Side-chain replacements in a minibinder for stringent starvation protein B

The target was stringent starvation protein B from Campylobacteraceae.

Target sequence: MNILKDSVFCDLMKNHAKECLEYLLERNRGFNIVVNLKNVKFNPELPKEISDNFSNLIMFELGNYTLESAFLEDGFLIFEAGFGNENFASTLSVPLSDIIQINLKNQPIFINLSIQEKKDNEEDKRAKSKKIFSSK

Starting binder sequence: STRAEREAEFNAIAAHVDYVLDLLEKVDKTDEAKQFIAMSRATLAQLKAIFGGTDDPDVQEVAIIQVTVLRIVVKHFAKKNHPKRAKEFN

Co-folded model of the target and the binder:
């Protein structure tokens, strides 16, 4: 009934994001993403002084070193970035379903219009922890 | 969230986008900025029409997410092109 919450539509949006990212990464093209941080994993975890200031939606600019570090793995965009005044280095694992927009030269080339249910988010967190150990 | 809460949130974000675009238009007369401002204003108008044209809370929430993304994008453009004025765009 509600197509925005339909799991097939959510998967369509996720797969489209993947194809856009594959295209950009293969051509070494810089881009910006706006992501929902709720399911983003930082390794190492950021100091609380830095992470306490984050809003739910954050833009990351992938160029130069950050772009060079970026790759796709098992439903995630993975890249290294520096944070804060001391350039604290961390590797991000961004679920493709949490990428809200991809921009190239200030133009949106991908927008995720789907809505994920609250129950699915809790299951995704638990499945994500187990999924790291089963990379098929 | 209630309809009143969604409406207040959308309107506040939309007003901030208008403010940033108005300021950018005053300080940046380049063709690139003019095109970006025109595109952003068209997007904002579409989001206002979507939000105001529906009673569906899910569609309203999508519109709120998208106007929040628009705010992030316009602030980024403005601050990147005018870093000495970055605080004015906050």
């Amino acid at each position: 009934m509600n197509i925005l919450k339909d799991s097939v539509f959510c998967d369509l949006m996720k797969n489209h994001a993947k194809e856009c990212l594959e295209y950009l990464l293969e051509r070494n093209r810089g881009f910006n993403i706006v992501v929902n941080l709720k399911n983003v994993k930082f390794n190492p975890e950021l100091p609380k002084e830095i992470s306490d200031n984050f809003s739910n939606l954050i833009m990351f600019e992938l160029g130069n070193y950050t772009l060079e570090s970026a790759f796709l793995e098992d439903g995630f965009l993975i890249f290294e970035a520096g944070f804060g005044n001391e350039n604290f280095a961390s590797t991000l694992s961004v679920p493709l379903s949490d990428i809200i927009q991809i921009n190239l030269k200030n133009q949106p080339i991908f927008i995720n219009l789907s809505i994920q249910e609250k129950k699915d988010n809790e299951e995704d967190k638990r499945a994500k922890s187990k999924k790291i150990f089963s990379s098929k | 969230s209630t309809r009143a809460e969604r409406e207040a949130e959308f309107n506040a974000i939309a007003a901030h986008v208008d403010y940033v675009l108005d300021l950018l238009e005053k300080v940046d007369k380049t063709d690139e900025a003019k095109q970006f401002i025109a595109m952003s204003r068209a997007t904002l108008a579409q989001l206002k029409a979507i939000f105001g044209g529906t009673d569906d809370p899910d569609v309203q929430e999508v519109a709120i997410i998208q106007v929040t993304v628009l705010r992030i994008v316009v602030k980024h453009f403005a601050k990147k092109n005018h870093p000495k004025r970055a605080k004015e765009f906050n």

All structures here were predicted, and every verdict on binding came from computation on them rather than from measurement.

The first design replaced M with Q at position 39, in the binder's second helix, and the predicted effect was positive. The methionine had rested against Q107 on a target strand, whereas the glutamine made a hydrogen bond to it. A polar partner probably suited that target amide better than a greasy one. This design became the template.

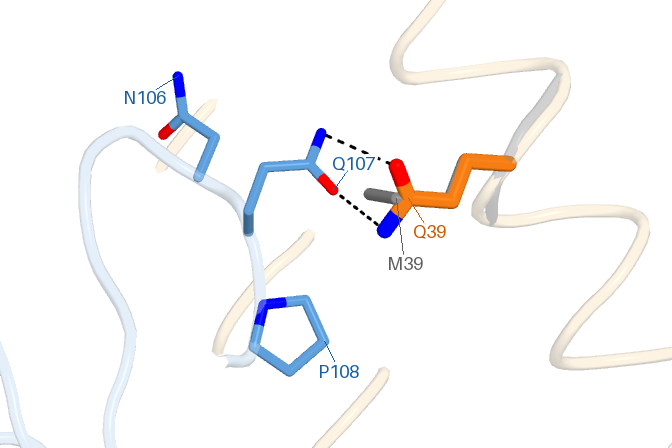
M to Q at position 39 near target N106, Q107 and P108, with the old binder laid onto the new pose; the old side chain is gray, the new one orange and target residues blue. In every panel, a dashed line is a polar contact in that particular model; the description keeps to bonds found in a majority of the models.

With K to F at position 80, in the third helix, the binder was far less likely to bind, by the model. The lysine had formed a salt bridge with target E61, and without it no reliable pose emerged. An aromatic ring cannot balance a carboxylate's charge, which may explain the loss. K80 was kept.

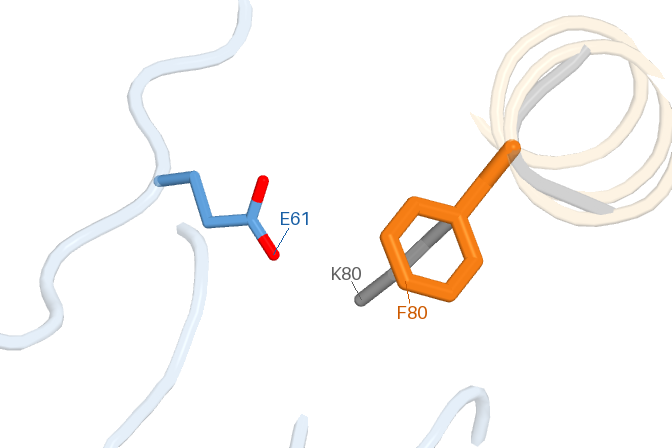
K to F at position 80 beside target E61, with the variant laid onto the earlier design's pose.

Replacing V with M at position 69 made the modelled interaction much weaker. From the third helix, the valine had nestled against V34 and Q101 on the target's strands. The methionine variant could not be placed with confidence, perhaps because the longer side chain overfilled a spot that fitted valine closely.

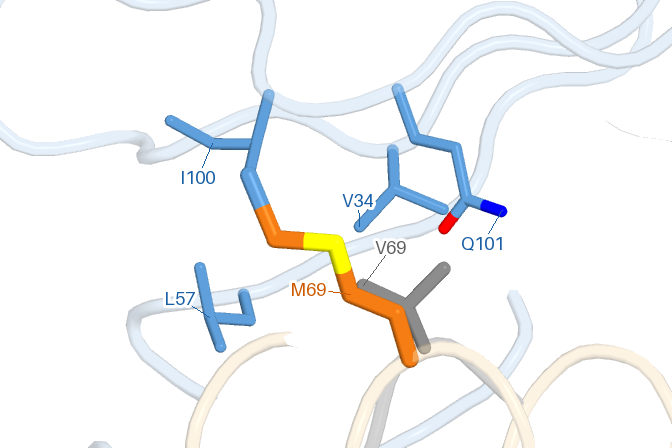
V to M at position 69, with target V34, L57, I100 and Q101.

One turn along that helix, I to L at position 72 had a strongly negative predicted effect. The isoleucine had lain across a hydrophobic patch formed by target V34, L57 and M59, while the leucine held only L57. The two residues are isomers, so the likely cause was shape: moving the branch outward by one carbon spoiled the fit.

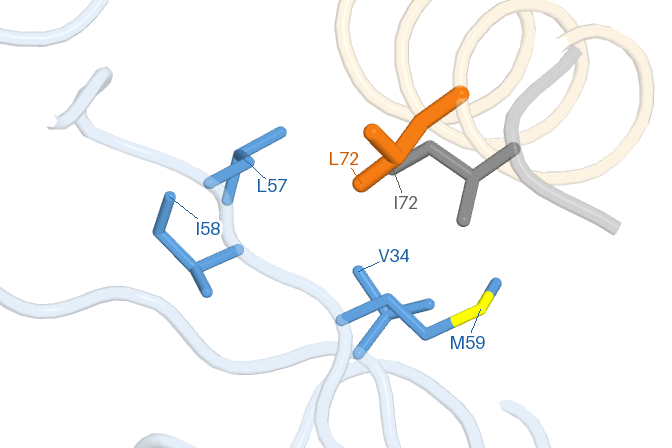
I to L at position 72, with target V34, L57, I58 and M59.

The modelled interaction became far weaker with D to L at position 58, early in the third helix. In the template, the aspartate lay against target K5 and I115 and formed a salt bridge with the lysine. The leucine variant had no dependable pose. Leucine might have suited I115, but it offered nothing to the charge on K5, which was probably the more important partner.

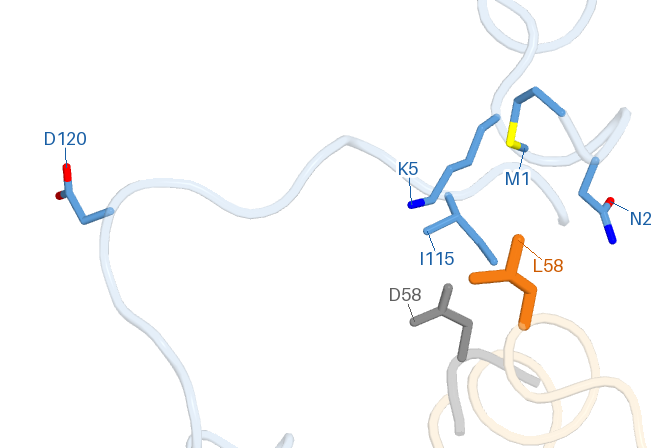
D to L at position 58, with target M1, N2, K5, I115 and D120.

Next came D to F at position 56, in the loop before the third helix, which left the binder much less likely to bind, by the model. Neither residue made a lasting contact with the target, yet binder I72 lost its contact with target V34. An aspartate just ahead of a helix often stabilizes its first turn, so the damage may have travelled through the binder's own structure.

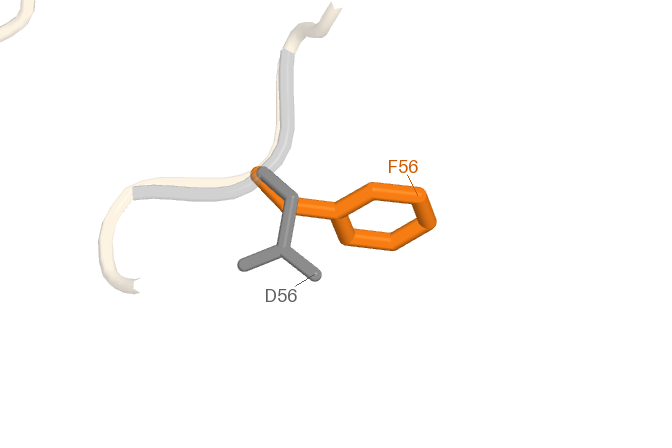
D to F at position 56, with the old binder laid onto the new pose and no target residue close enough to draw.

For Q to L at position 39, the predicted effect was sharply negative. The glutamine's hydrogen bond to target Q107 was no longer possible, and the model found no convincing arrangement of the complex. Methionine had been tolerated here, so hydrophobicity alone seemed an incomplete explanation. Leucine is also shorter and less adaptable than either earlier residue. Q39 stayed in the template.

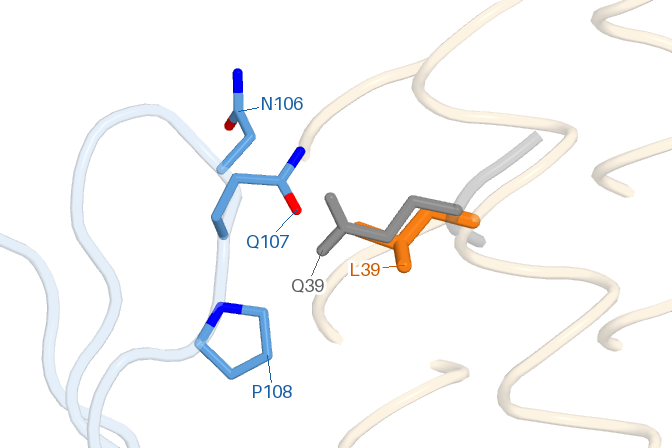
Q to L at position 39, with target N106, Q107 and P108.

A design with V to I at position 73, in the third helix, gave a much weaker modelled interaction. The valine had only grazed target V34, M59, Q101 and N103. The isoleucine still brushed M59, Q101 and N103 but not V34, and the binder shifted on the target. Extra bulk on a stiff, β-branched side chain may have nudged the helix out of place.

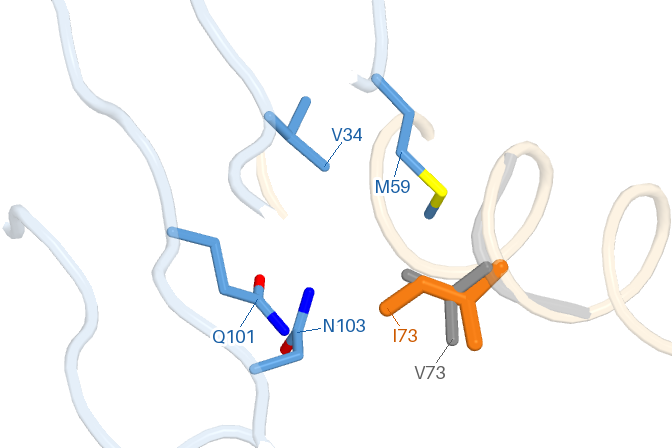
V to I at position 73, with target V34, M59, Q101 and N103.

Changing Q to E at position 39 left the modelled interaction essentially unchanged. The glutamate made only glancing contact with target Q107, in place of the glutamine's hydrogen bond. That particular bond therefore seemed dispensable, and what the position favored was more likely a polar side chain of about this length and shape. The template retained glutamine.

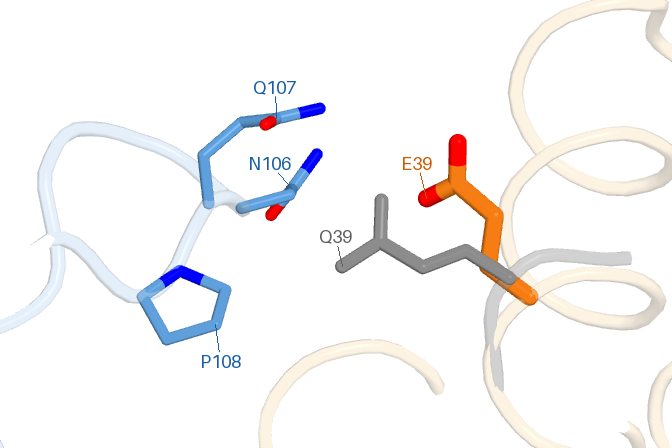
Q to E at position 39, with target N106, Q107 and P108.

In the first helix, E to R at position 5 made the binder far less likely to bind, by the model. The glutamate had no persistent contact with the target, yet the arginine variant lacked a trustworthy pose. The contacts did not explain this result, and E5 was retained.

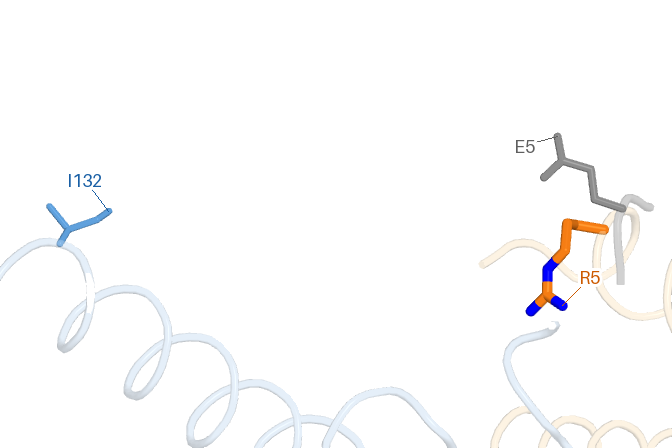
E to R at position 5, with target I132.

The predicted effect of F to Q at position 77, late in the third helix, was negative. The phenylalanine had leaned on N106 in a target loop. The glutamine kept that contact and added a hydrogen bond to the same residue, but this was evidently not enough. A broad, rigid ring probably covered the asparagine better than a flexible polar chain did.

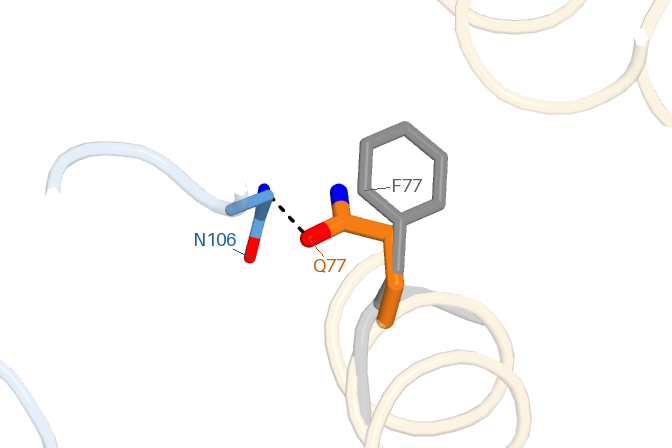
F to Q at position 77, beside target N106.

At the same site, F to S at position 77 weakened the modelled interaction greatly. Serine has little surface to put where the ring had met target N106, and the binder's placement became uncertain. Together with the glutamine result, this suggested that the position needed bulk and was best served by the aromatic ring, which stayed.

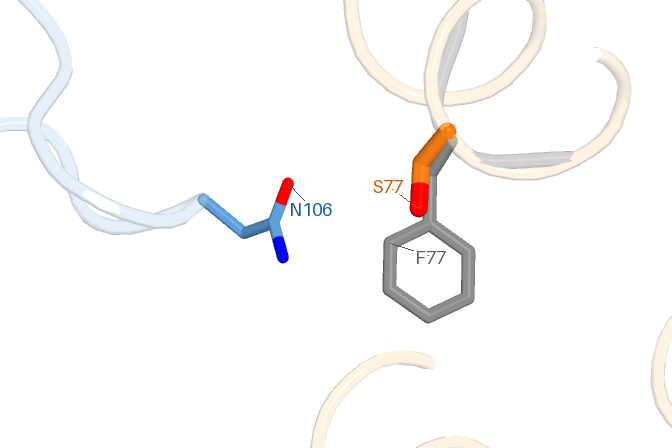
F to S at position 77 beside target N106, with the variant laid onto the earlier design's pose.

With V to M at position 59, near the start of the third helix, the binder was less likely to bind, by the model. Both side chains merely skimmed target L4, so the added length gained nothing there. Meanwhile, the neighboring binder residue D58 stopped packing against target K5. The methionine may have unsettled this end of the interface.

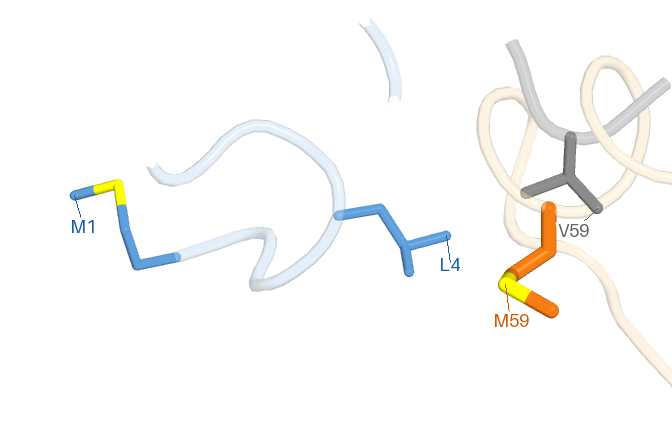
V to M at position 59, with target M1 and L4.

Replacing D with E at position 18, in the first helix, had a neutral predicted effect. Neither residue engaged the target in any sustained way. The replacement preserved the charge and added only a methylene group away from the interface, which plausibly explained the indifference. It was not carried forward.

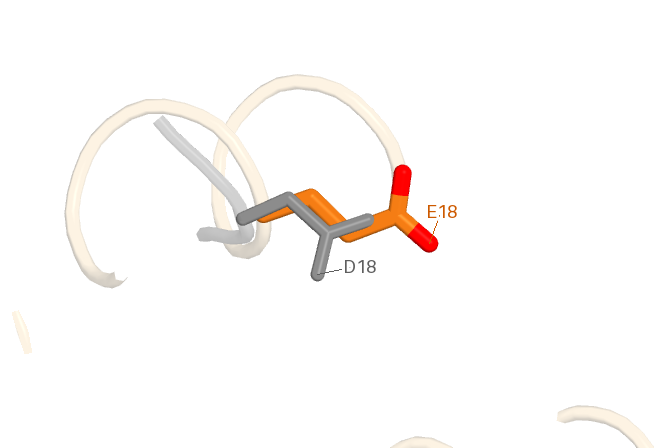
D to E at position 18, with no target residue close enough to draw.

The design carrying I to W at position 65, in the third helix, had a markedly weaker modelled interaction. The isoleucine had made only faint contact with target L57 and I100, whereas the tryptophan pressed against both and also reached target N36. More contact did not mean a better fit. The large indole may have acted as a wedge, keeping the helix from settling against the strands.

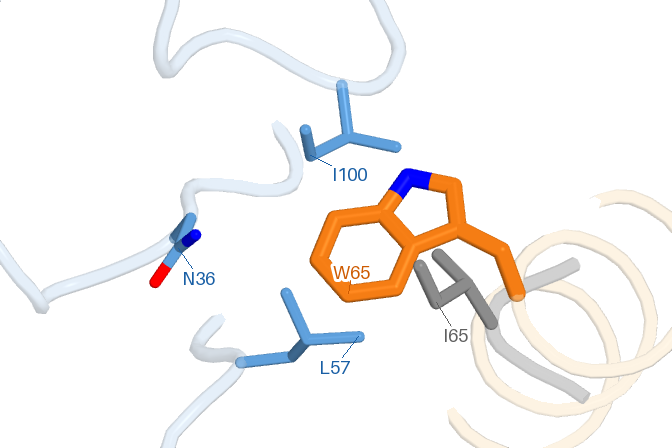
I to W at position 65, with target N36, L57 and I100.

After V to M at position 73, the modelled interaction grew stronger. Where the valine had lightly touched target V34, M59, Q101 and N103, the methionine lay firmly against N103 and extended to N106. Unlike isoleucine, methionine is unbranched and flexible, so it could probably reach these residues without crowding the space near the helix backbone. This design, carrying Q39 and M73, became the template.

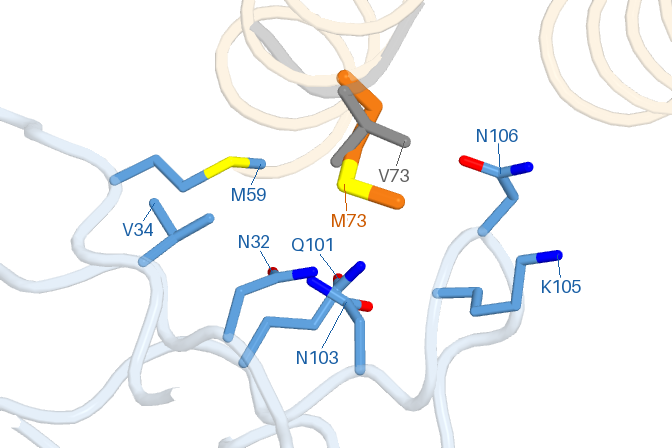
V to M at position 73, with target N32, V34, M59, Q101, N103, K105 and N106.

On that template, V to S at position 69 had a large negative predicted effect. The serine stayed against target Q101 but lost the valine's contact with target V34. With methionine also faring badly here, the site appeared to require a compact hydrophobic residue, big enough to meet V34 and small enough to fit. V69 was kept.

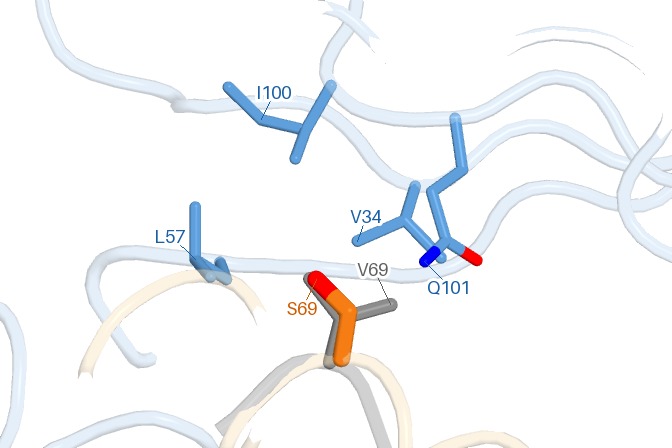
V to S at position 69, with target V34, L57, I100 and Q101.

Replacing I with T at position 65 made the binder more likely to bind, by the model. Like the isoleucine, the threonine only skirted target L57 and I100, but farther along the helix binder H76 gained a contact with target E61. A smaller residue may have let the helix seat more closely, a reading consistent with the poor result for tryptophan. This replacement was carried forward.

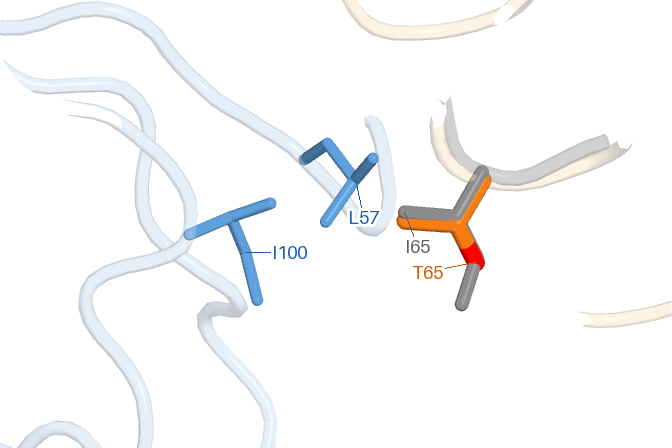
I to T at position 65, with target L57 and I100.

The best design overall thus combined M to Q at position 39, V to M at position 73 and I to T at position 65. By the model, it was far more likely to bind than the starting binder, and its interface was predicted with confidence.

Final binder sequence: STRAEREAEFNAIAAHVDYVLDLLEKVDKTDEAKQFIAQSRATLAQLKAIFGGTDDPDVQEVAITQVTVLRIMVKHFAKKNHPKRAKEFN

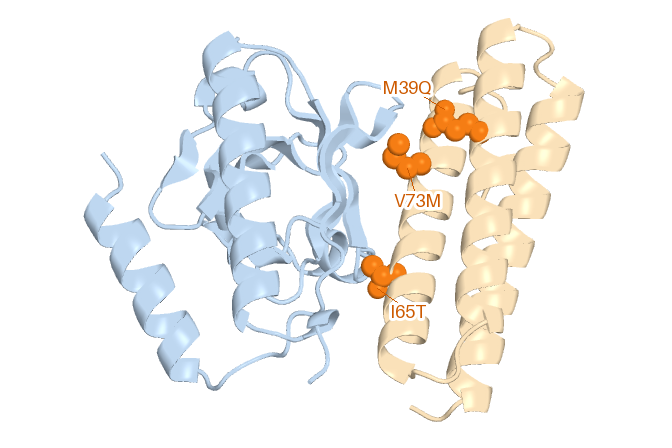
The whole final complex, with the target pale blue, the binder pale orange and the side chains that differ from the start shown as orange spheres.

The predictions favored a binder that laid its third helix on the target's strands with closely fitted side chains. At the center, binder V69 met target V34 and Q101, I72 covered V34, L57 and M59, and T68 rested on L57. Positions 69 and 72 did best with these β-branched hydrophobic residues. Position 65 favored a small side chain, position 73 a long unbranched one reaching target N103 and N106, and position 77 an aromatic ring against N106.

Around this core, the predictions favored complementary charge and polarity: binder D58 with target K5, binder K80 with target E61, and glutamine or glutamate at position 39 beside target Q107. In the final model, binder H76 also hydrogen-bonded to target E61, E32 paired with target K105, and F36 and V62 lay against target N106 and I115 respectively, although these binder positions were never varied.

The predictions argued against trading the charges at 58 and 80 for hydrophobic residues, placing leucine at 39 or 72, adding bulk at 59 or 65, using isoleucine at 73, and resizing 69 or shrinking 77. They also favored leaving binder E5 and D56 alone, even though neither held the target directly.